The starting design was a 123-residue nanobody that sat against a bacterial toxin, making most of its contacts through CDR2. The complexes described here were computed, as was every verdict on binding, and none of it was measured.

Toxin: MNAYDLIPEAEADLRSILRYTIEQWGVEQAQRYADLLEAGFHKIATKKAASRTFSEVYPQIRVTKCEHHYIFYLPQQPTFSRPLILAVLHERMDLVSRLKSRLE

Starting nanobody: EVQLVESGGGLVQPGRSLTLSCAASGFTVSHSALGWYRQAPGKQRELVAAIVLRFTNYADSVKGRFTISRDNAKNSIYLQMNSLRPEDTALYYCAKSDRPPDDDDSPSGYIYWGQGTQVTVSS

The two are predicted to dock like this:
Amino acid sequence: MNAYDLIPEAEADLRSILRYTIEQWGVEQAQRYADLLEAGFHKIATKKAASRTFSEVYPQIRVTKCEHHYIFYLPQQPTFSRPLILAVLHERMDLVSRLKSRLE
Amino acid sequence: EVQLVESGGGLVQPGRSLTLSCAASGFTVSHSALGWYRQAPGKQRELVAAIVLRFTNYADSVKGRFTISRDNAKNSIYLQMNSLRPEDTALYYCAKSDRPPDDDDSPSGYIYWGQGTQVTVSS
């Protein structure tokens, strides 16, 4: 079992990021970026990520920046034993709109 | 003030169903991490089911049999318990979990408890 879980939409985010990176800069760069994102997820799982609350409307959601992407997640807490990764979105995207569609 | 009031417990035969209800006041359930815990005699209180936004979490022992749900209009959560077994006998608590502070990712958040409702599964 991983130290964290991803919802299907977040898995799709990762596939899209890596596909784009392969297309633009090749497989080796995509692997390096995948490793950086994985390190970001590990920081979330070990409570070492610097993060803030996404929005007062969704006070449960934490956000941390990893490279050029924001990682949105529900943290480990008494009712959820592993963090749940909700989204990995590029810093230039409409973060509110993209994330909101996944939460309702 | 945060209040959680459980209802719906009772005595039922194995294989039957019950629905527990938890009415919340002092906060909005739609924006909260909520759950059901249970405590059998001589055992530690254990998580049964949790809900936050549209996401749910279940103890392995109840997966496929129990379903947590939320009704934002009634400011309530429910636990549908199907295929009940004698080992489900316990005092069931509704609980609200507070998030950690913004700069502290500690897992030790705070839990508010209801008074509990007894479920007894016996022939």

Numbering runs sequentially along each chain, with no antibody scheme applied. In the binder's CDR2, V52, L53 and F55 rested on largely hydrophobic toxin side chains, while R54 paired with toxin E9. Binder Y37, L47, A50, N57, S97 and I111 gathered around the toxin's Q77–F80 loop, and H31 in CDR1 met toxin V57. Each variant was compared with the current lead, initially this design.

For A50V with D105K, the predicted binding outlook was negative. Binder A50 had touched toxin T79 and F80, but valine kept only T79. The hydrogen bonds from binder H31 and N57 to the toxin backbone also went, as did binder I111's contact with toxin P78. Position 105 had no stable contact either way, so I suspect crowding by the branched valine, though it was not tried alone.

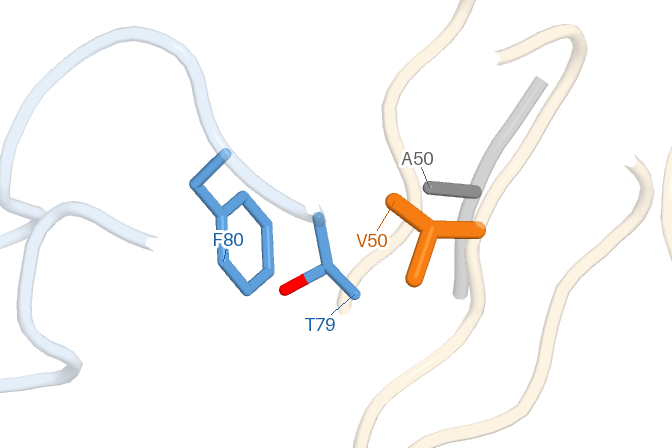
A50V beside toxin T79 and F80, with the old side chain gray, the new one orange and toxin residues blue. Each close-up shows one of several predicted models, with close polar atoms joined by dashes; the description keeps to bonds found in a majority of the models.

F55S with P107E seemed, in the model, to strongly disfavor complex formation. The binder's F55 ring had nestled among toxin I7, L74, L84 and L86, whereas P107 only grazed toxin P78. No reliable pose emerged. A small polar serine could hardly cover that greasy patch, making it the likelier cause.

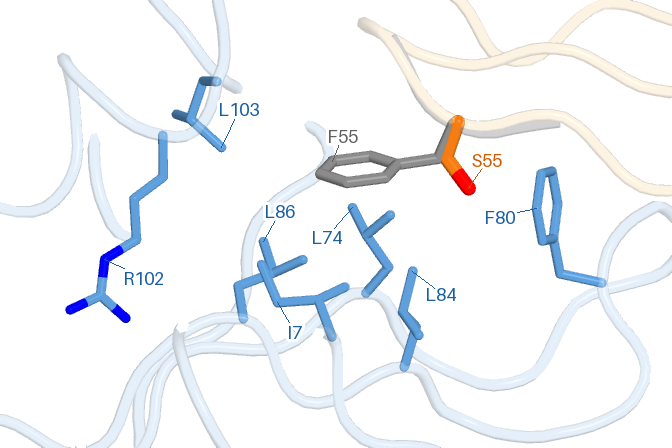
F55S overlaid on the earlier pose, near toxin I7, L74, L84 and L86.

As I read the prediction, G109S with I111V was a loss for binding. Binder I111 had reached toxin P78, and the shorter valine no longer did. Serine at 109 picked up nothing in return, and binder H31 stopped packing against toxin V57.

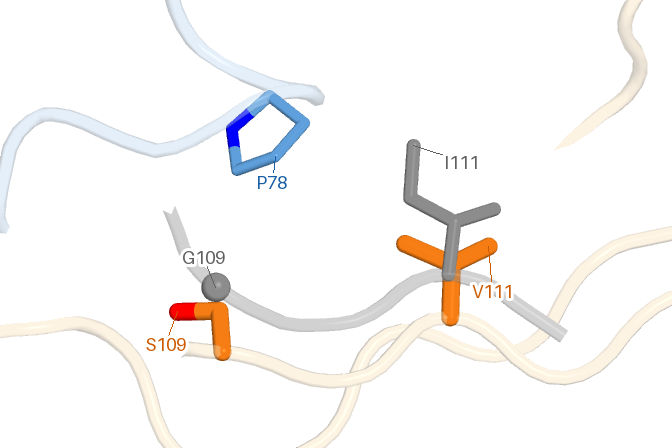
I111V and G109S with toxin P78.

L53D with R54Y was expected to make a far looser binder. Binder L53 had lain against toxin Y58, I61 and L103. Binder R54 had formed the E9 salt bridge, hydrogen bonded to the backbone of toxin R102 and leaned on L103. The variant could not be placed with confidence, plausibly because it put charge on a hydrophobic surface while removing a matched charge pair.

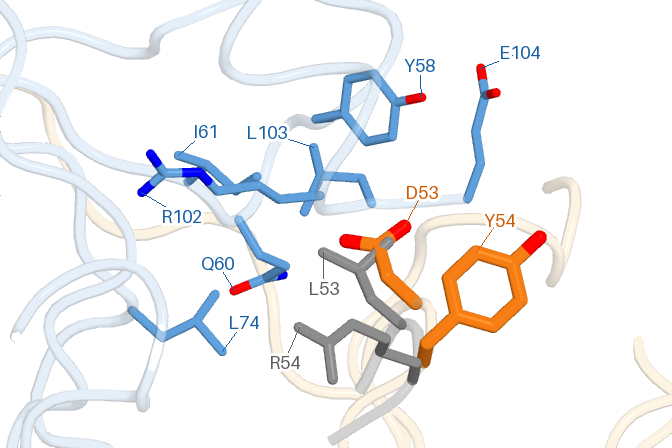
R54Y and L53D near toxin Y58, I61, R102 and L103.

Next came I51F with I111L, and the predicted call was reduced binding. Binder I51 had only brushed toxin F80, while I111 lay on toxin P78. Without a trustworthy pose, the contacts could not say which replacement was responsible.

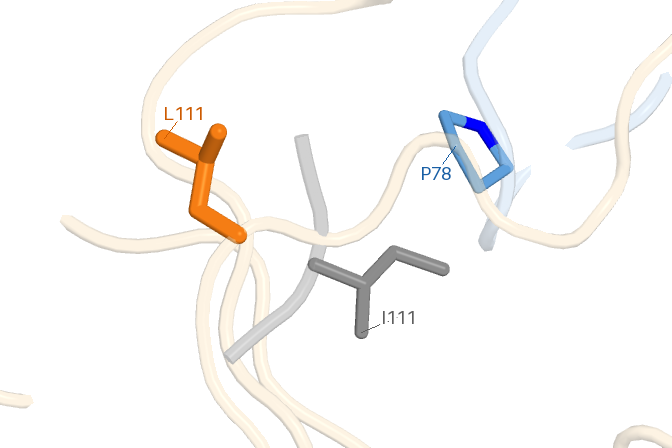
I111L overlaid on the earlier pose beside toxin P78.

For F55Y with N57Y, the computed outlook was strongly negative. Binder N57 had hydrogen bonded to the backbone of toxin T79 and rested on F80, and the variant found no convincing placement. Tyrosine may have been too bulky at 57, while at 55 it brought a hydroxyl to a nonpolar patch.

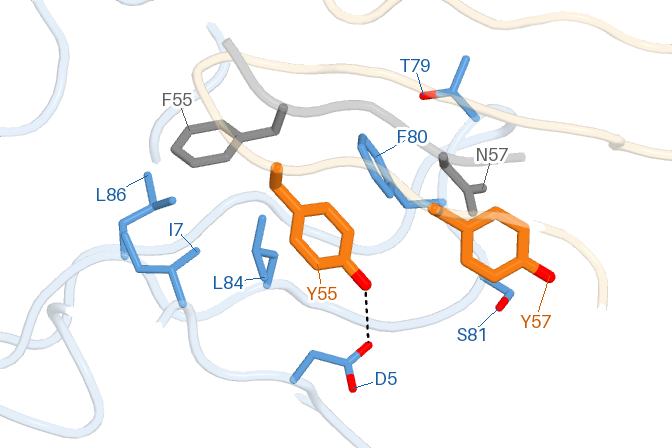
F55Y and N57Y among toxin I7, T79, F80, L84 and L86.

Relative to the current lead, F55R with T56S was predicted to disfavor the complex heavily. Binder T56 had hardly touched toxin F80, and serine was a mild change. The docking became uncertain, more probably because a charged arginine was a poor match for the toxin leucines around binder F55.

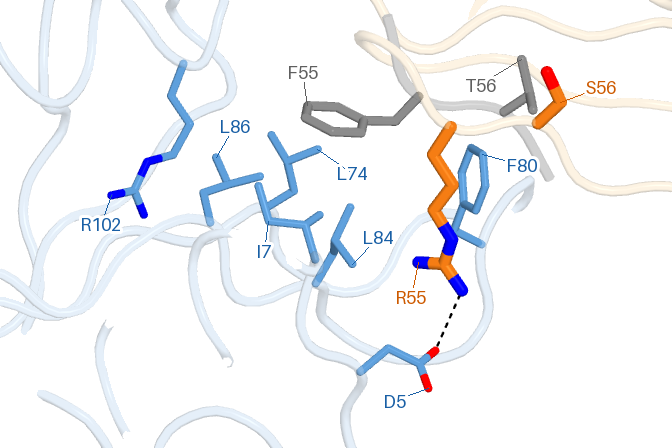
F55R and T56S near toxin I7, L74, F80, L84 and L86.

R54D on its own was a large modelled loss for binding. No dependable pose remained. Aspartate would face toxin E9 with a like charge, and it lacked both arginine's hydrogen bond donors for the R102 backbone and its long aliphatic stem for L103.

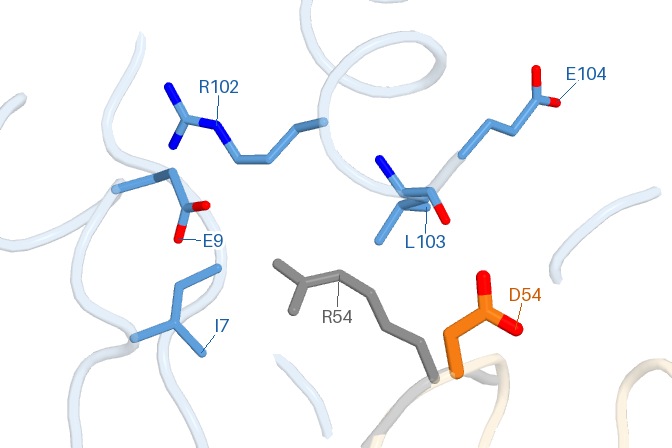
R54D with toxin E9, R102 and L103.

I51F alone likely made the nanobody much looser, going by the prediction. Its marginal contact with toxin F80 did not explain why the pose became unreliable. This position usually points into a nanobody's core, so a larger ring may have distorted CDR2. Why the earlier pairing with I111L suffered less was unclear.

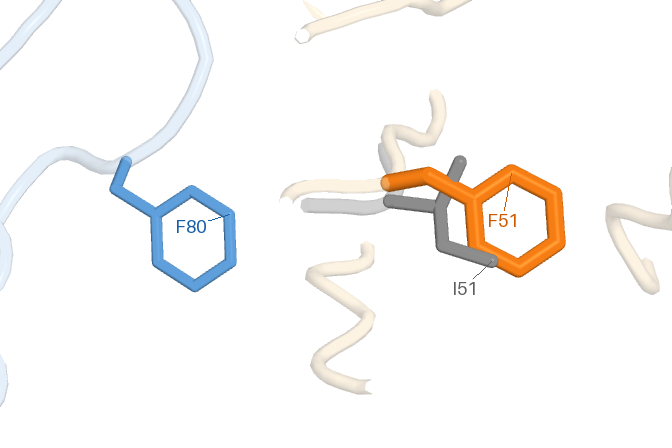
I51F beside toxin F80.

Then came N57G, with a predicted call of weaker binding. The model settled on no clear pose. Glycine left no side chain to lay against the toxin's T79–F80 stretch, and it may also have made CDR2 more flexible.

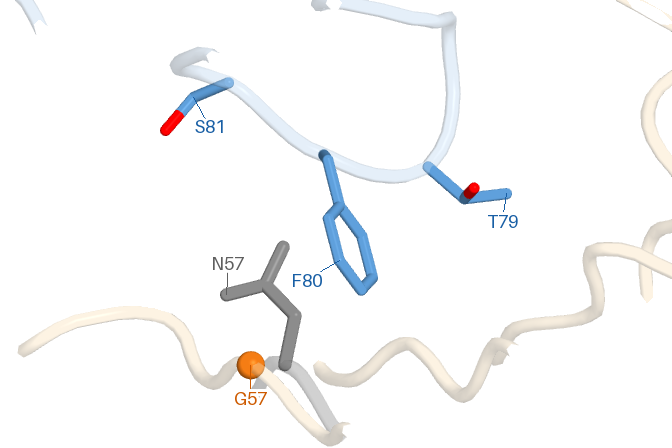
N57G next to toxin T79, F80 and S81.

The predicted outlook for S30F with N57F was very poor. Binder S30 had no lasting toxin contact, and the variant's placement was doubtful. Phenylalanine at 57, like tyrosine before it, may have been too large for a spot so near the toxin backbone, although neither ring was tried alone.

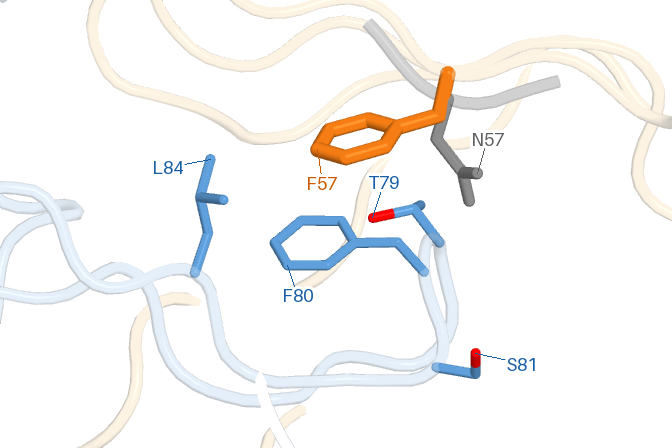
N57F near toxin T79, F80, S81 and L84.

R54N appeared in the calculation to work strongly against complex formation. Again there was no credible pose. Since asparagine is neutral, repulsion from toxin E9 could not be the whole story at this position. Losing arginine's positive charge and reach was apparently enough.

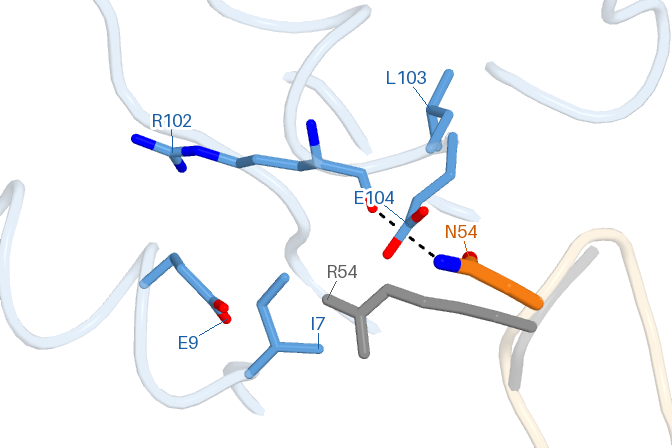
R54N with toxin E9, R102 and L103.

I read F55M with P107K as a large predicted loss. Binder P107 had been peripheral, and methionine kept position 55 hydrophobic, yet no well-defined complex resulted. The patch around toxin L74 and L84 may need a broad, rigid ring, though the lysine could have contributed.

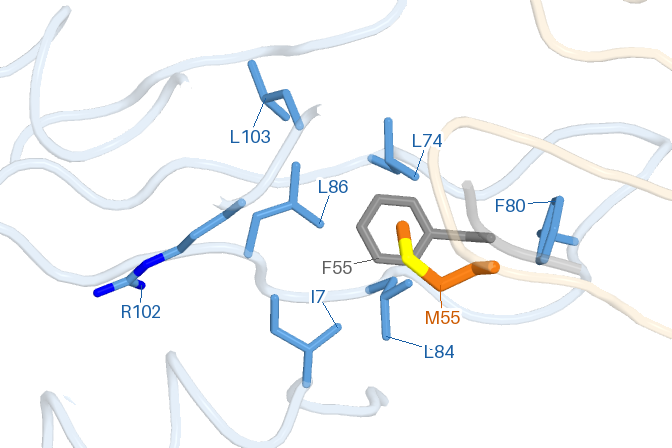
F55M among toxin I7, L74, L84 and L86.

A33N with S97V was expected to make a tighter binder. Binder A33 had only skimmed toxin Q77 and T79, whereas asparagine hydrogen bonded to both and packed against T79. Binder position 97 gave up its hydrogen bond to Q77 and, as valine, packed against T79 too. Binder P100 gained a contact with Q77, while H31 and A50 lost their packing on toxin V57 and F80 respectively. The replacements looked complementary, one taking over the polar role as the other added nonpolar surface, but neither could be credited separately. Both were carried forward in the current lead.

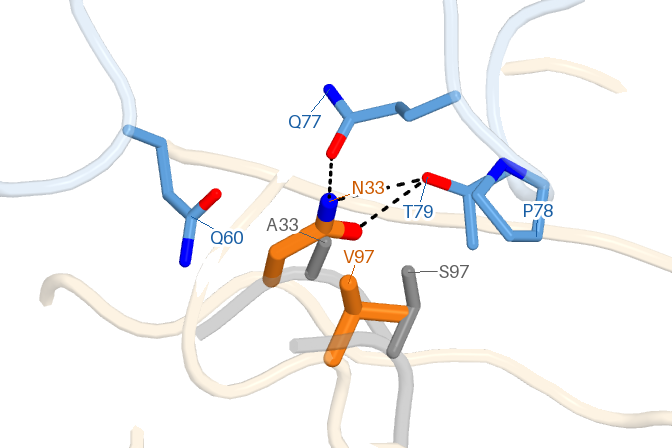
A33N and S97V with toxin Q60, Q77, P78 and T79.

On that background, the predicted call for D104G was essentially no change in binding. Neither residue held a steady contact with the toxin. Binder P100 slipped off toxin Q77 at no evident cost, and the replacement was not kept.

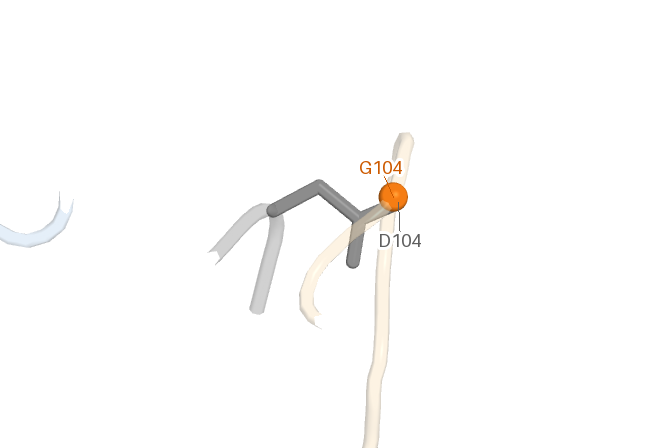
D104G, with no toxin residue close enough to draw.

For R54V with D103V, the computed outlook was negative. Valine at binder 54 packed against toxin L103 and E104, but the E9 salt bridge and the R102 backbone bond were gone. Binder 103 had no stable contact before or after, and P100 again left toxin Q77. A pose survived this time, perhaps helped by the revised loop contacts, but packing alone apparently could not replace arginine's polar interactions.

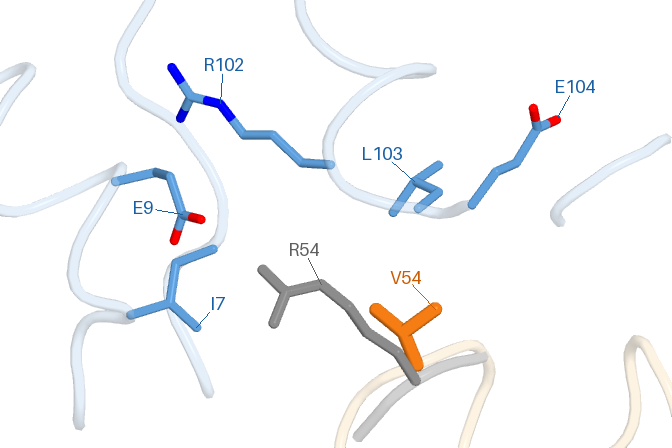
R54V near toxin E9, R102, L103 and E104.

Relative to the current lead, P100V seemed to leave modelled complex formation about the same. Valine lost proline's contact with toxin Q77, while binder P107 picked up toxin K47. Together with D104G, this suggested that the P100 contact mattered little. Proline stayed.

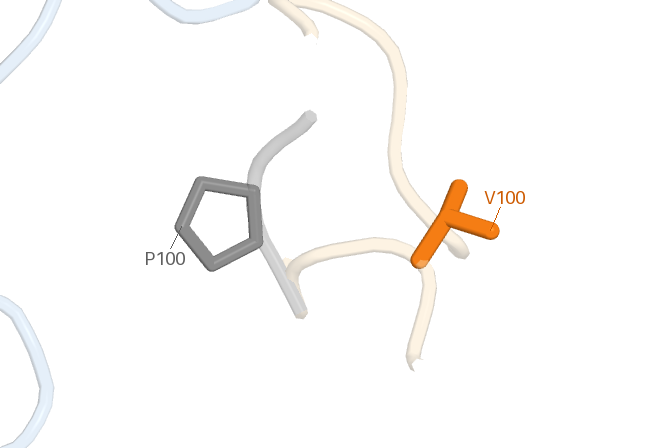
P100V with the old binder overlaid on the new pose and no toxin residue near enough to draw.

G109Y was predicted to tighten binding. Where the binder's glycine had made no consistent contact, tyrosine lay against toxin Q77 and P78. Aromatic rings stack well on proline, which probably explained the gain. Binder R99 also came to rest on toxin R62, and binder P100 let go of Q77. This replacement was kept.

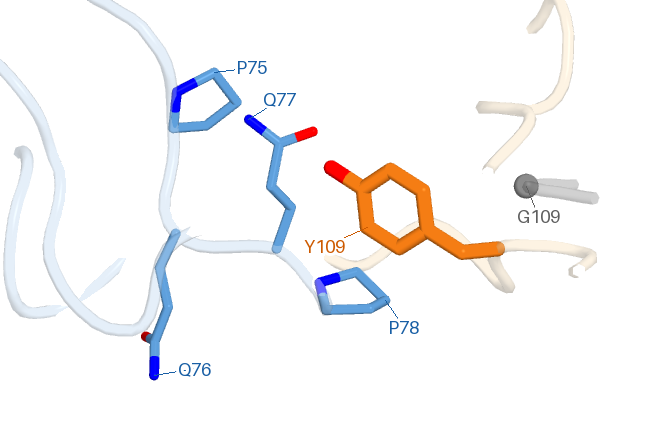
G109Y alongside toxin P75, Q76, Q77 and P78.

The best design overall therefore carried A33N, S97V and G109Y. Its predicted binding was far better than the starting design's, and its interface was modelled with confidence.

Final nanobody: EVQLVESGGGLVQPGRSLTLSCAASGFTVSHSNLGWYRQAPGKQRELVAAIVLRFTNYADSVKGRFTISRDNAKNSIYLQMNSLRPEDTALYYCAKVDRPPDDDDSPSYYIYWGQGTQVTVSS

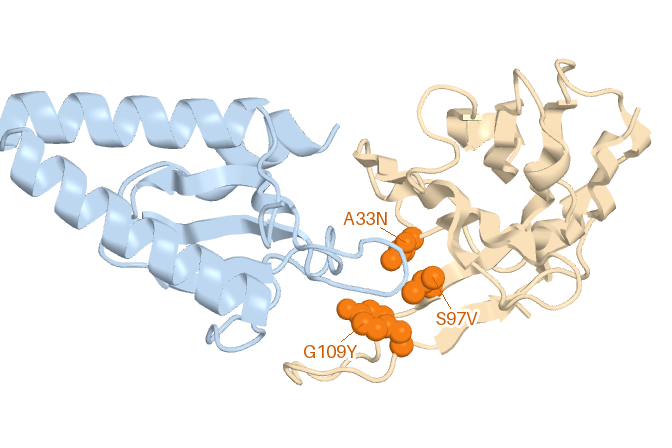
The whole final complex, with the toxin pale blue, the binder pale orange and side chains that differ from the start as orange spheres.

For this toxin, the predictions favored keeping the binder's CDR2 intact. That meant phenylalanine at 55 for the toxin's I7, L74, L84 and L86 patch, arginine at 54 for E9 and the R102 backbone, a compact asparagine at 57 beside T79 and F80, and probably a hydrophobic residue at 53. The gains came around toxin Q77–T79, from a hydrogen-bonding amide at binder 33 paired with a small hydrophobe at 97, and from an aromatic ring at 109.

Binder positions 100 and 104 tolerated the replacements tried. I would be more careful with binder D103, which in the final model hydrogen bonded to toxin T53 and formed a salt bridge with toxin R62, possibly offsetting the like charge of binder R99 nearby. The predictions argued against replacing binder R54, F55 or N57 and against a bulky ring at 51. Less certainly, since these changes came only in pairs, they also disfavored putting an acid at 53, enlarging A50 or shortening I111.